# A nanobody against formate dehydrogenase, one side chain at a time

The surface this nanobody covers on its target, a gammaproteobacterial formate dehydrogenase, is mostly helical. Methionines, isoleucines, a leucine and aromatic side chains form a hydrophobic patch, with polar residues nearby offering hydrogen bonds.

Target sequence: MSSELDHLIKMINQIASNIAIGENDTVASEKVADHIRRFWAKSMKQQIISYVEQGGDQLQPAAIAAVRLLN

Starting nanobody: QLQLVESGGGLVQAGGSLRLSCTASGSGDDMGWFRQGPGKEREFVAYITWDGRHTYYADSVKGRFTISRDNAKNTLYLQMNSLKSEDTAVYYCAAANFNAPWIFFVWGKGTRVTVSS

Residues are numbered sequentially along each chain, without an antibody numbering scheme. All structures and binding effects here come from computer models rather than measurements. Each step makes one change to the current lead, the best design so far, and the change is kept only if predicted affinity rises.

## Step 1: W102P

W102, in the binder's CDR3 loop, nestles against target M11, I15, F39, W40 and M44, while its backbone hydrogen-bonds to target H35. Can proline take its place?

Prediction: Affinity falls in the model, and the variant has no reliable placement. Proline lacks both the broad indole ring and a backbone NH, and either loss could matter.

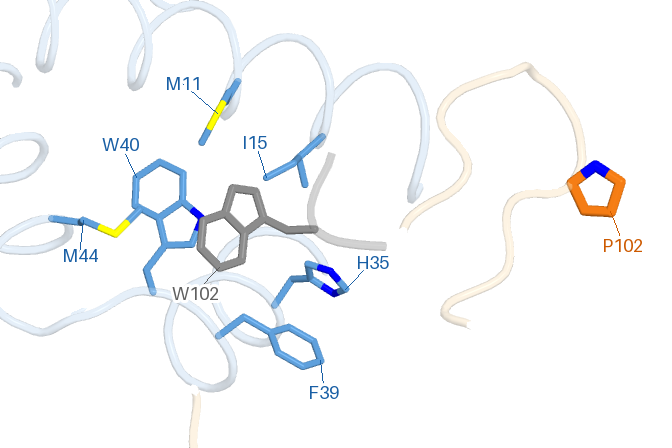
W102P laid onto the earlier design's pose, with the old side chain gray, the new one orange, and target M11, I15, H35, F39, W40 and M44 blue. Each close-up shows one of several predicted models, with close polar atoms joined by dashes; the text goes by what most predictions agree on, which may be fewer bonds.

## Step 2: W102G

What if the binder's W102 gives up its place on the hydrophobic patch to flexible glycine?

Prediction: Computed affinity falls, with the binding arrangement uncertain. Glycine keeps the backbone NH, which suggests that the side chain itself matters.

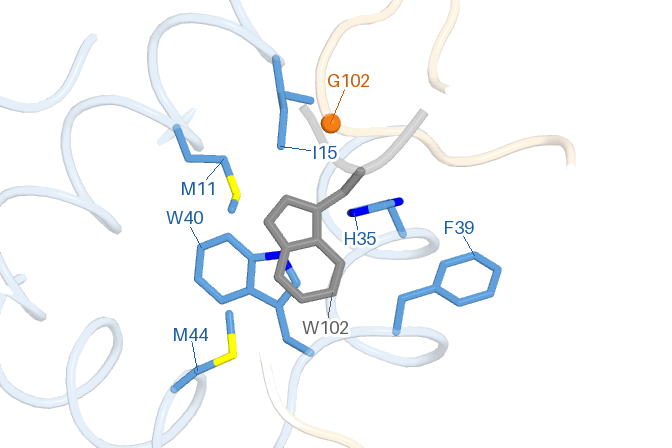
W102G beside target M11, I15, H35, F39, W40 and M44.

## Step 3: H54Y

In CDR2, the binder's H54 rests against target H7. How does tyrosine fare there?

Prediction: Modelled affinity rises, and H54Y joins the current lead. Y54 touches the same histidine, so its larger ring may simply cover that partner better.

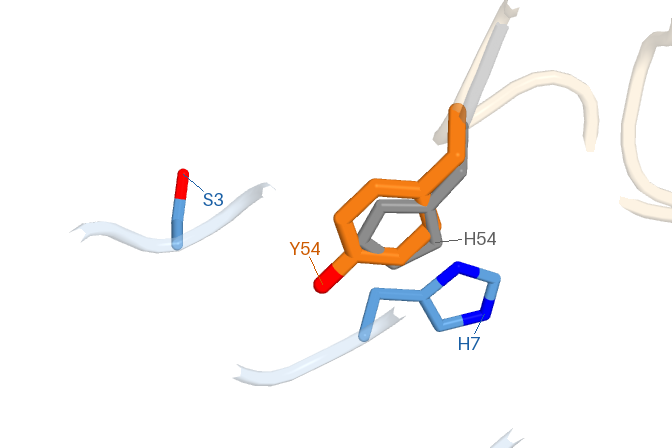
H54Y near target S3 and H7.

## Step 4: W102Y

The binder's W102 spans the patch from target M11 to W40. Can tyrosine, another aromatic residue, do the same job?

Prediction: Expected affinity falls sharply, and no dependable complex emerges. Aromatic character alone seems insufficient, perhaps because tyrosine is smaller and brings a hydroxyl to a greasy site.

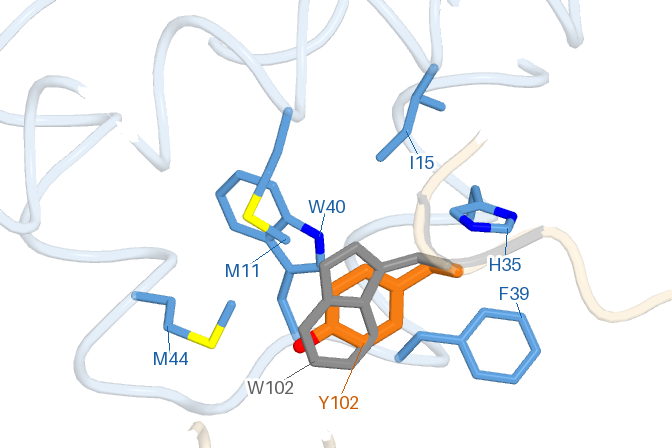
W102Y among target M11, I15, H35, F39, W40 and M44.

## Step 5: Y56R

The binder's Y56, at the edge of CDR2, contacts target E4, H7, L8, M11 and M44 and hydrogen-bonds to H7. With acidic E4 nearby, does arginine suit this spot?

Prediction: There is a large fall in predicted affinity, and the binder's position is unresolved. Any attraction to E4 probably fails to repay the cost of putting a charge beside leucine and methionine.

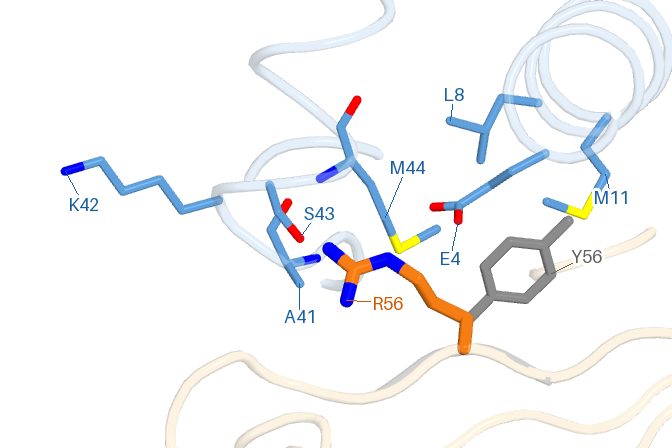
Y56R laid onto the earlier design's pose, near target E4, L8, M11 and M44.

## Step 6: N97P

N97, in the binder's CDR3, makes no lasting contact with the target. What does proline do here?

Prediction: Computed affinity rises, so N97P is carried forward alongside H54Y. P97 has no consistent partner either, so contacts do not explain the gain. Proline restricts the backbone and may favor the loop's bound shape.

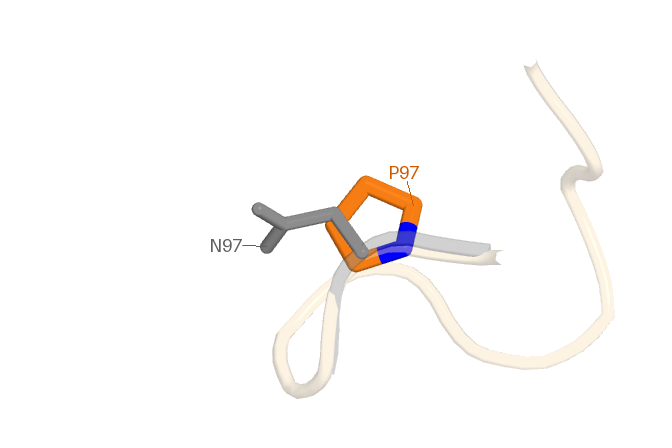
N97P, with no target residue close enough to be drawn.

## Step 7: W102M

Could flexible, nonpolar methionine mould itself to the patch beneath the binder's W102?

Prediction: Modelled affinity falls. M102 keeps target M11, F39 and W40 and the backbone bond to H35, but loses I15 and M44. Elsewhere, binder D59 loses its hydrogen bond to the backbone of target S43. The slimmer side chain apparently fills only part of the site.

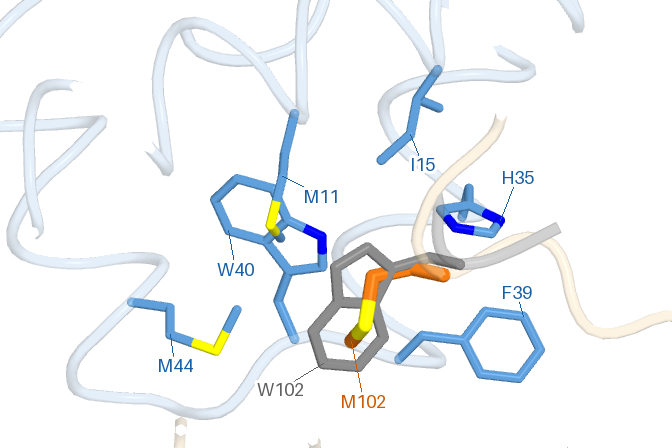
W102M with target M11, I15, H35, F39, W40 and M44.

## Step 8: Y54T

The current lead's Y54 leans on target H7. What happens with threonine, which has a hydroxyl but no ring?

Prediction: Expected affinity drops steeply, leaving no trustworthy pose. Threonine is probably too short to replace the ring's contact with H7.

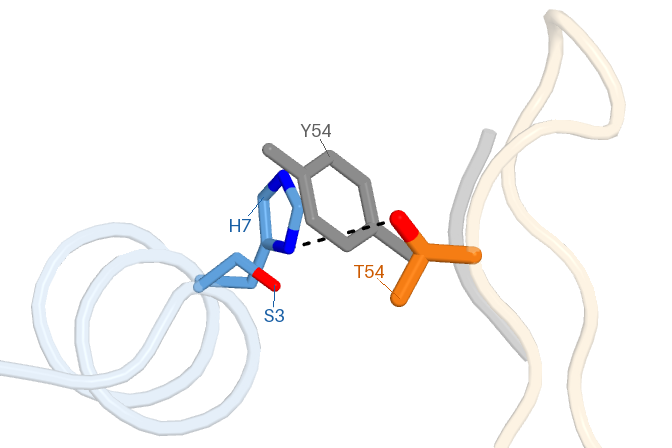
Y54T near target S3 and H7.

## Step 9: Y56R

Binder Y56 lies against target E4, H7, L8, M11 and M44. How does arginine fare now that the current lead carries P97?

Prediction: Once again computed affinity falls a long way, with no clear binding geometry. The proline in CDR3 does not appear to relieve the mismatch.

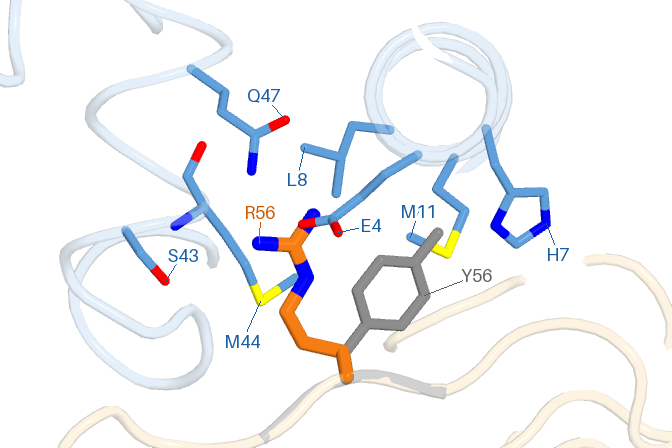
Y56R laid onto the earlier design's pose, near target E4, H7, L8, M11 and M44.

## Step 10: F104Q

F104, in the binder's CDR3, meets the ring of target F39. Can polar glutamine stand in?

Prediction: A large drop in modelled affinity follows, and the complex is poorly defined. An amide is likely a poor substitute for contact between nonpolar rings.

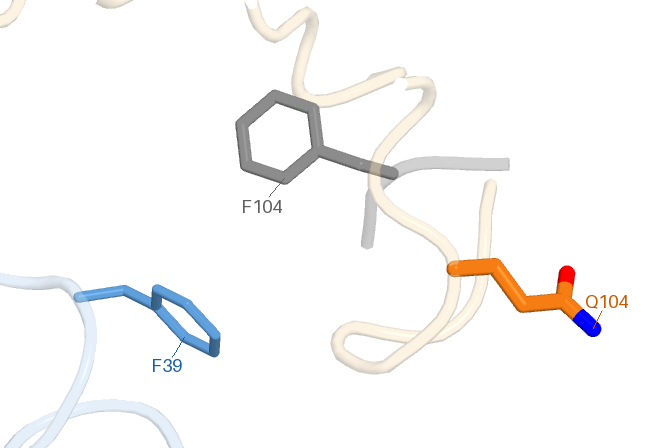
F104Q next to target F39.

## Step 11: Y56A

Binder Y56 both covers nonpolar target residues and hydrogen-bonds to H7. Is small, uncharged alanine enough?

Prediction: Expected affinity falls heavily, and the binder cannot be placed with confidence. Taken with the arginine results, this suggests that losing tyrosine is costly even when no charge is added.

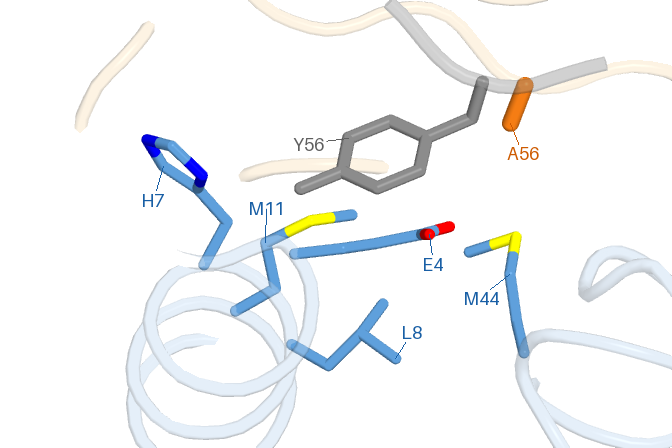
Y56A beside target E4, H7, L8, M11 and M44.

## Step 12: W102L

Would branched, hydrophobic leucine suit the target methionines and aromatic rings around the binder's W102?

Prediction: Computed affinity falls far below that of the current lead, without a settled pose. Across these substitutions, tryptophan's size and flat shape seem to matter beyond hydrophobicity alone.

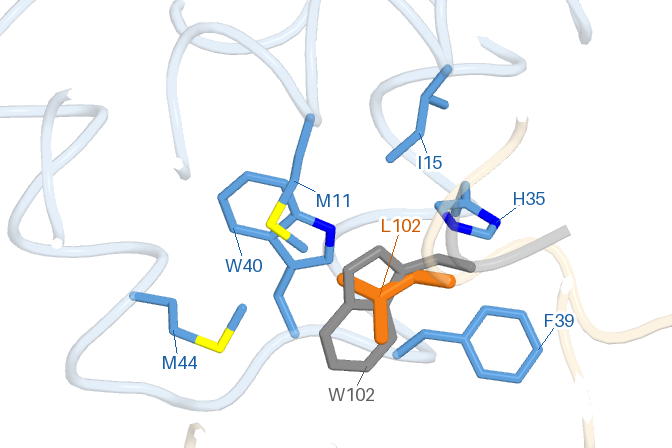
W102L among target M11, I15, H35, F39, W40 and M44.

## Step 13: I103Y

The binder's I103 sits against target N18 and I19. What does the extra bulk of tyrosine bring?

Prediction: Modelled affinity falls sharply. Y103 keeps I19 and reaches target I15 and H35, but leaves N18. Binder W102 trades its contact with I15 for packing against H35, and binder A100 loses N18. The larger ring may be disturbing its neighbors' fit.

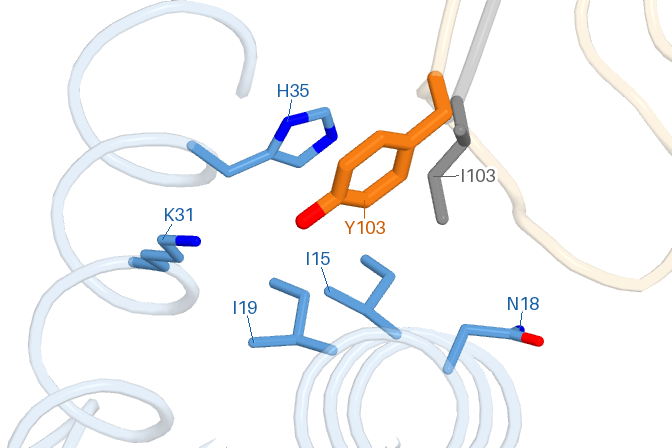
I103Y with target I15, N18, I19, K31 and H35.

## Step 14: F98P

F98, in the binder's CDR3, only grazes target Q14. What follows from a proline here, right after P97?

Prediction: Expected affinity rises, and F98P enters the current lead. P98 is just as marginal a partner for Q14, so the contacts offer no explanation. A stiffer loop is one possibility.

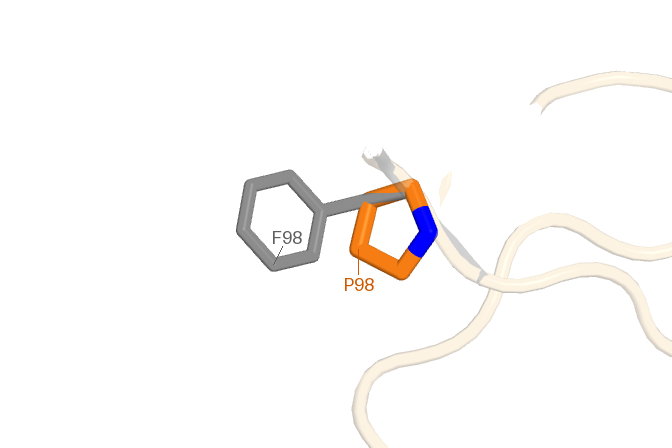
F98P, with no target residue near enough to be shown.

## Step 15: N99V

The binder's N99 hydrogen-bonds to target N18 through its backbone. Does swapping the side chain for valine matter?

Prediction: Computed affinity falls steeply, although that bond survives. The contacts leave this unexplained, but beta-branched valine may strain a backbone shape that asparagine adopts easily.

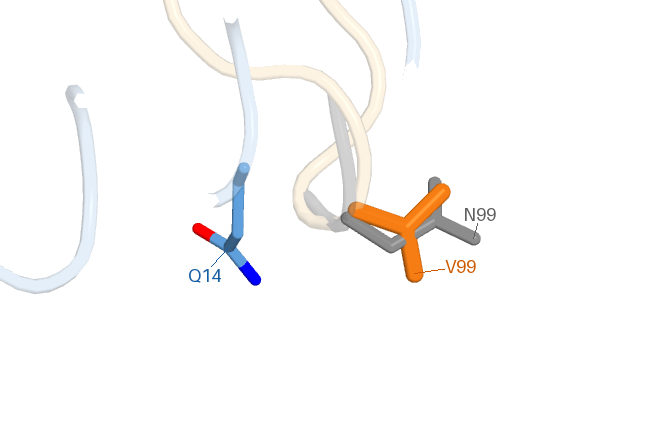
N99V near target Q14.

## Step 16: P101S

Binder P101 fits against target M11 and Q14. How does serine, which can form hydrogen bonds, compare?

Prediction: The fall in modelled affinity is large. S101 keeps M11 and hydrogen-bonds to Q14 through both backbone and side chain, while binder I103 loses target N18. The new bonds probably cannot make up for proline's packing and rigidity.

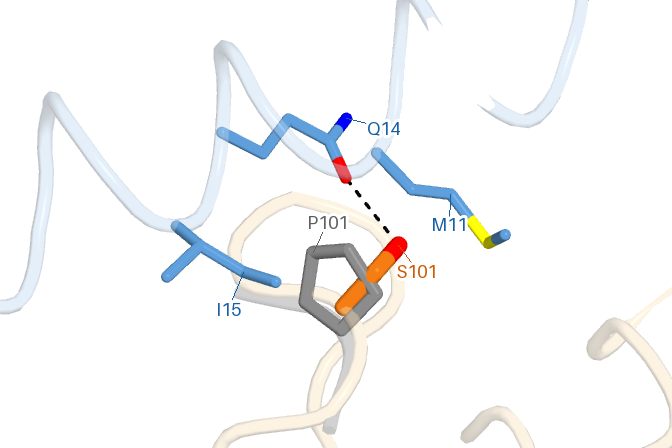
P101S beside target M11, Q14 and I15.

## Step 17: A100S

The binder's A100 touches target N18. What if serine offers that asparagine a hydroxyl?

Prediction: Expected affinity drops markedly, even though S100 keeps the contact and adds a hydrogen bond to N18. The contacts do not account for this; stripping water from the hydroxyl may cost more than the bond returns.

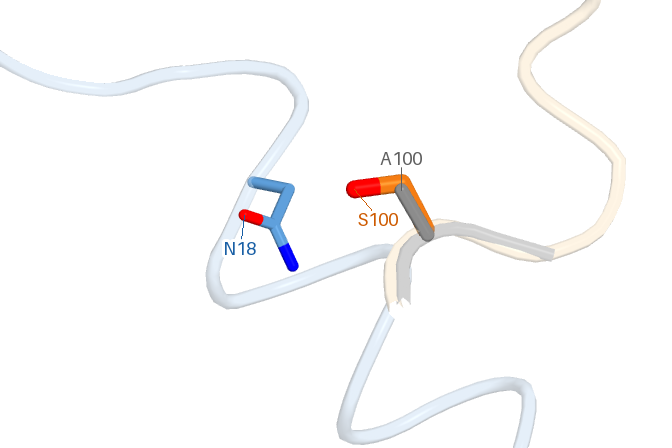
A100S next to target N18.

## The final design: H54Y+N97P+F98P

The best design of the series carries H54Y+N97P+F98P. Its predicted affinity is far above that of the starting nanobody, and its interface is modelled with confidence.

Final sequence: QLQLVESGGGLVQAGGSLRLSCTASGSGDDMGWFRQGPGKEREFVAYITWDGRYTYYADSVKGRFTISRDNAKNTLYLQMNSLKSEDTAVYYCAAAPPNAPWIFFVWGKGTRVTVSS

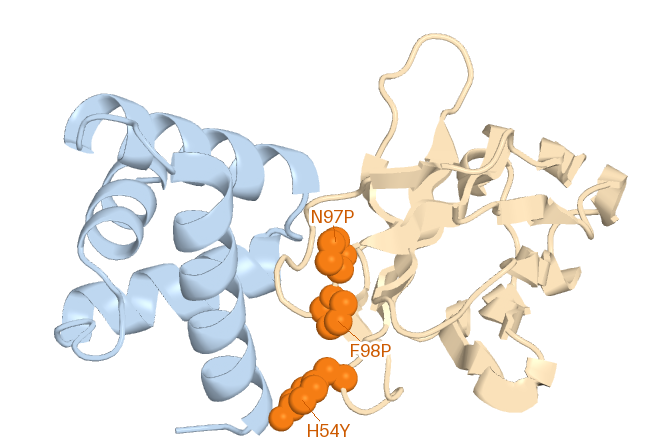
The whole final complex, with the target pale blue, the binder pale orange and the side chains of H54Y+N97P+F98P as orange spheres.

## What this target wants from a binder

The predictions favor aromatic side chains over the target's hydrophobic patch: binder W102 across M11, I15, F39, W40 and M44, Y56 against H7, L8 and the methionines, and F104 against F39. At binder position 54, tyrosine is the best of the tested partners for target H7. Binder F34 and F44 touch target F39 and A41 respectively, and binder D59 and K62 hydrogen-bond to target S43, though none of these positions is varied here.

In the binder's CDR3, the models prefer prolines at 97 and 98, where there is little direct contact, followed by N99, a small nonpolar A100, a rigid P101 and an aliphatic I103. They disfavor replacing the rings at 56, 102 and 104, shrinking 54 to threonine, putting valine at 99 or enlarging 103 to tyrosine. Serine at 100 or 101 also lowers predicted affinity despite adding hydrogen bonds.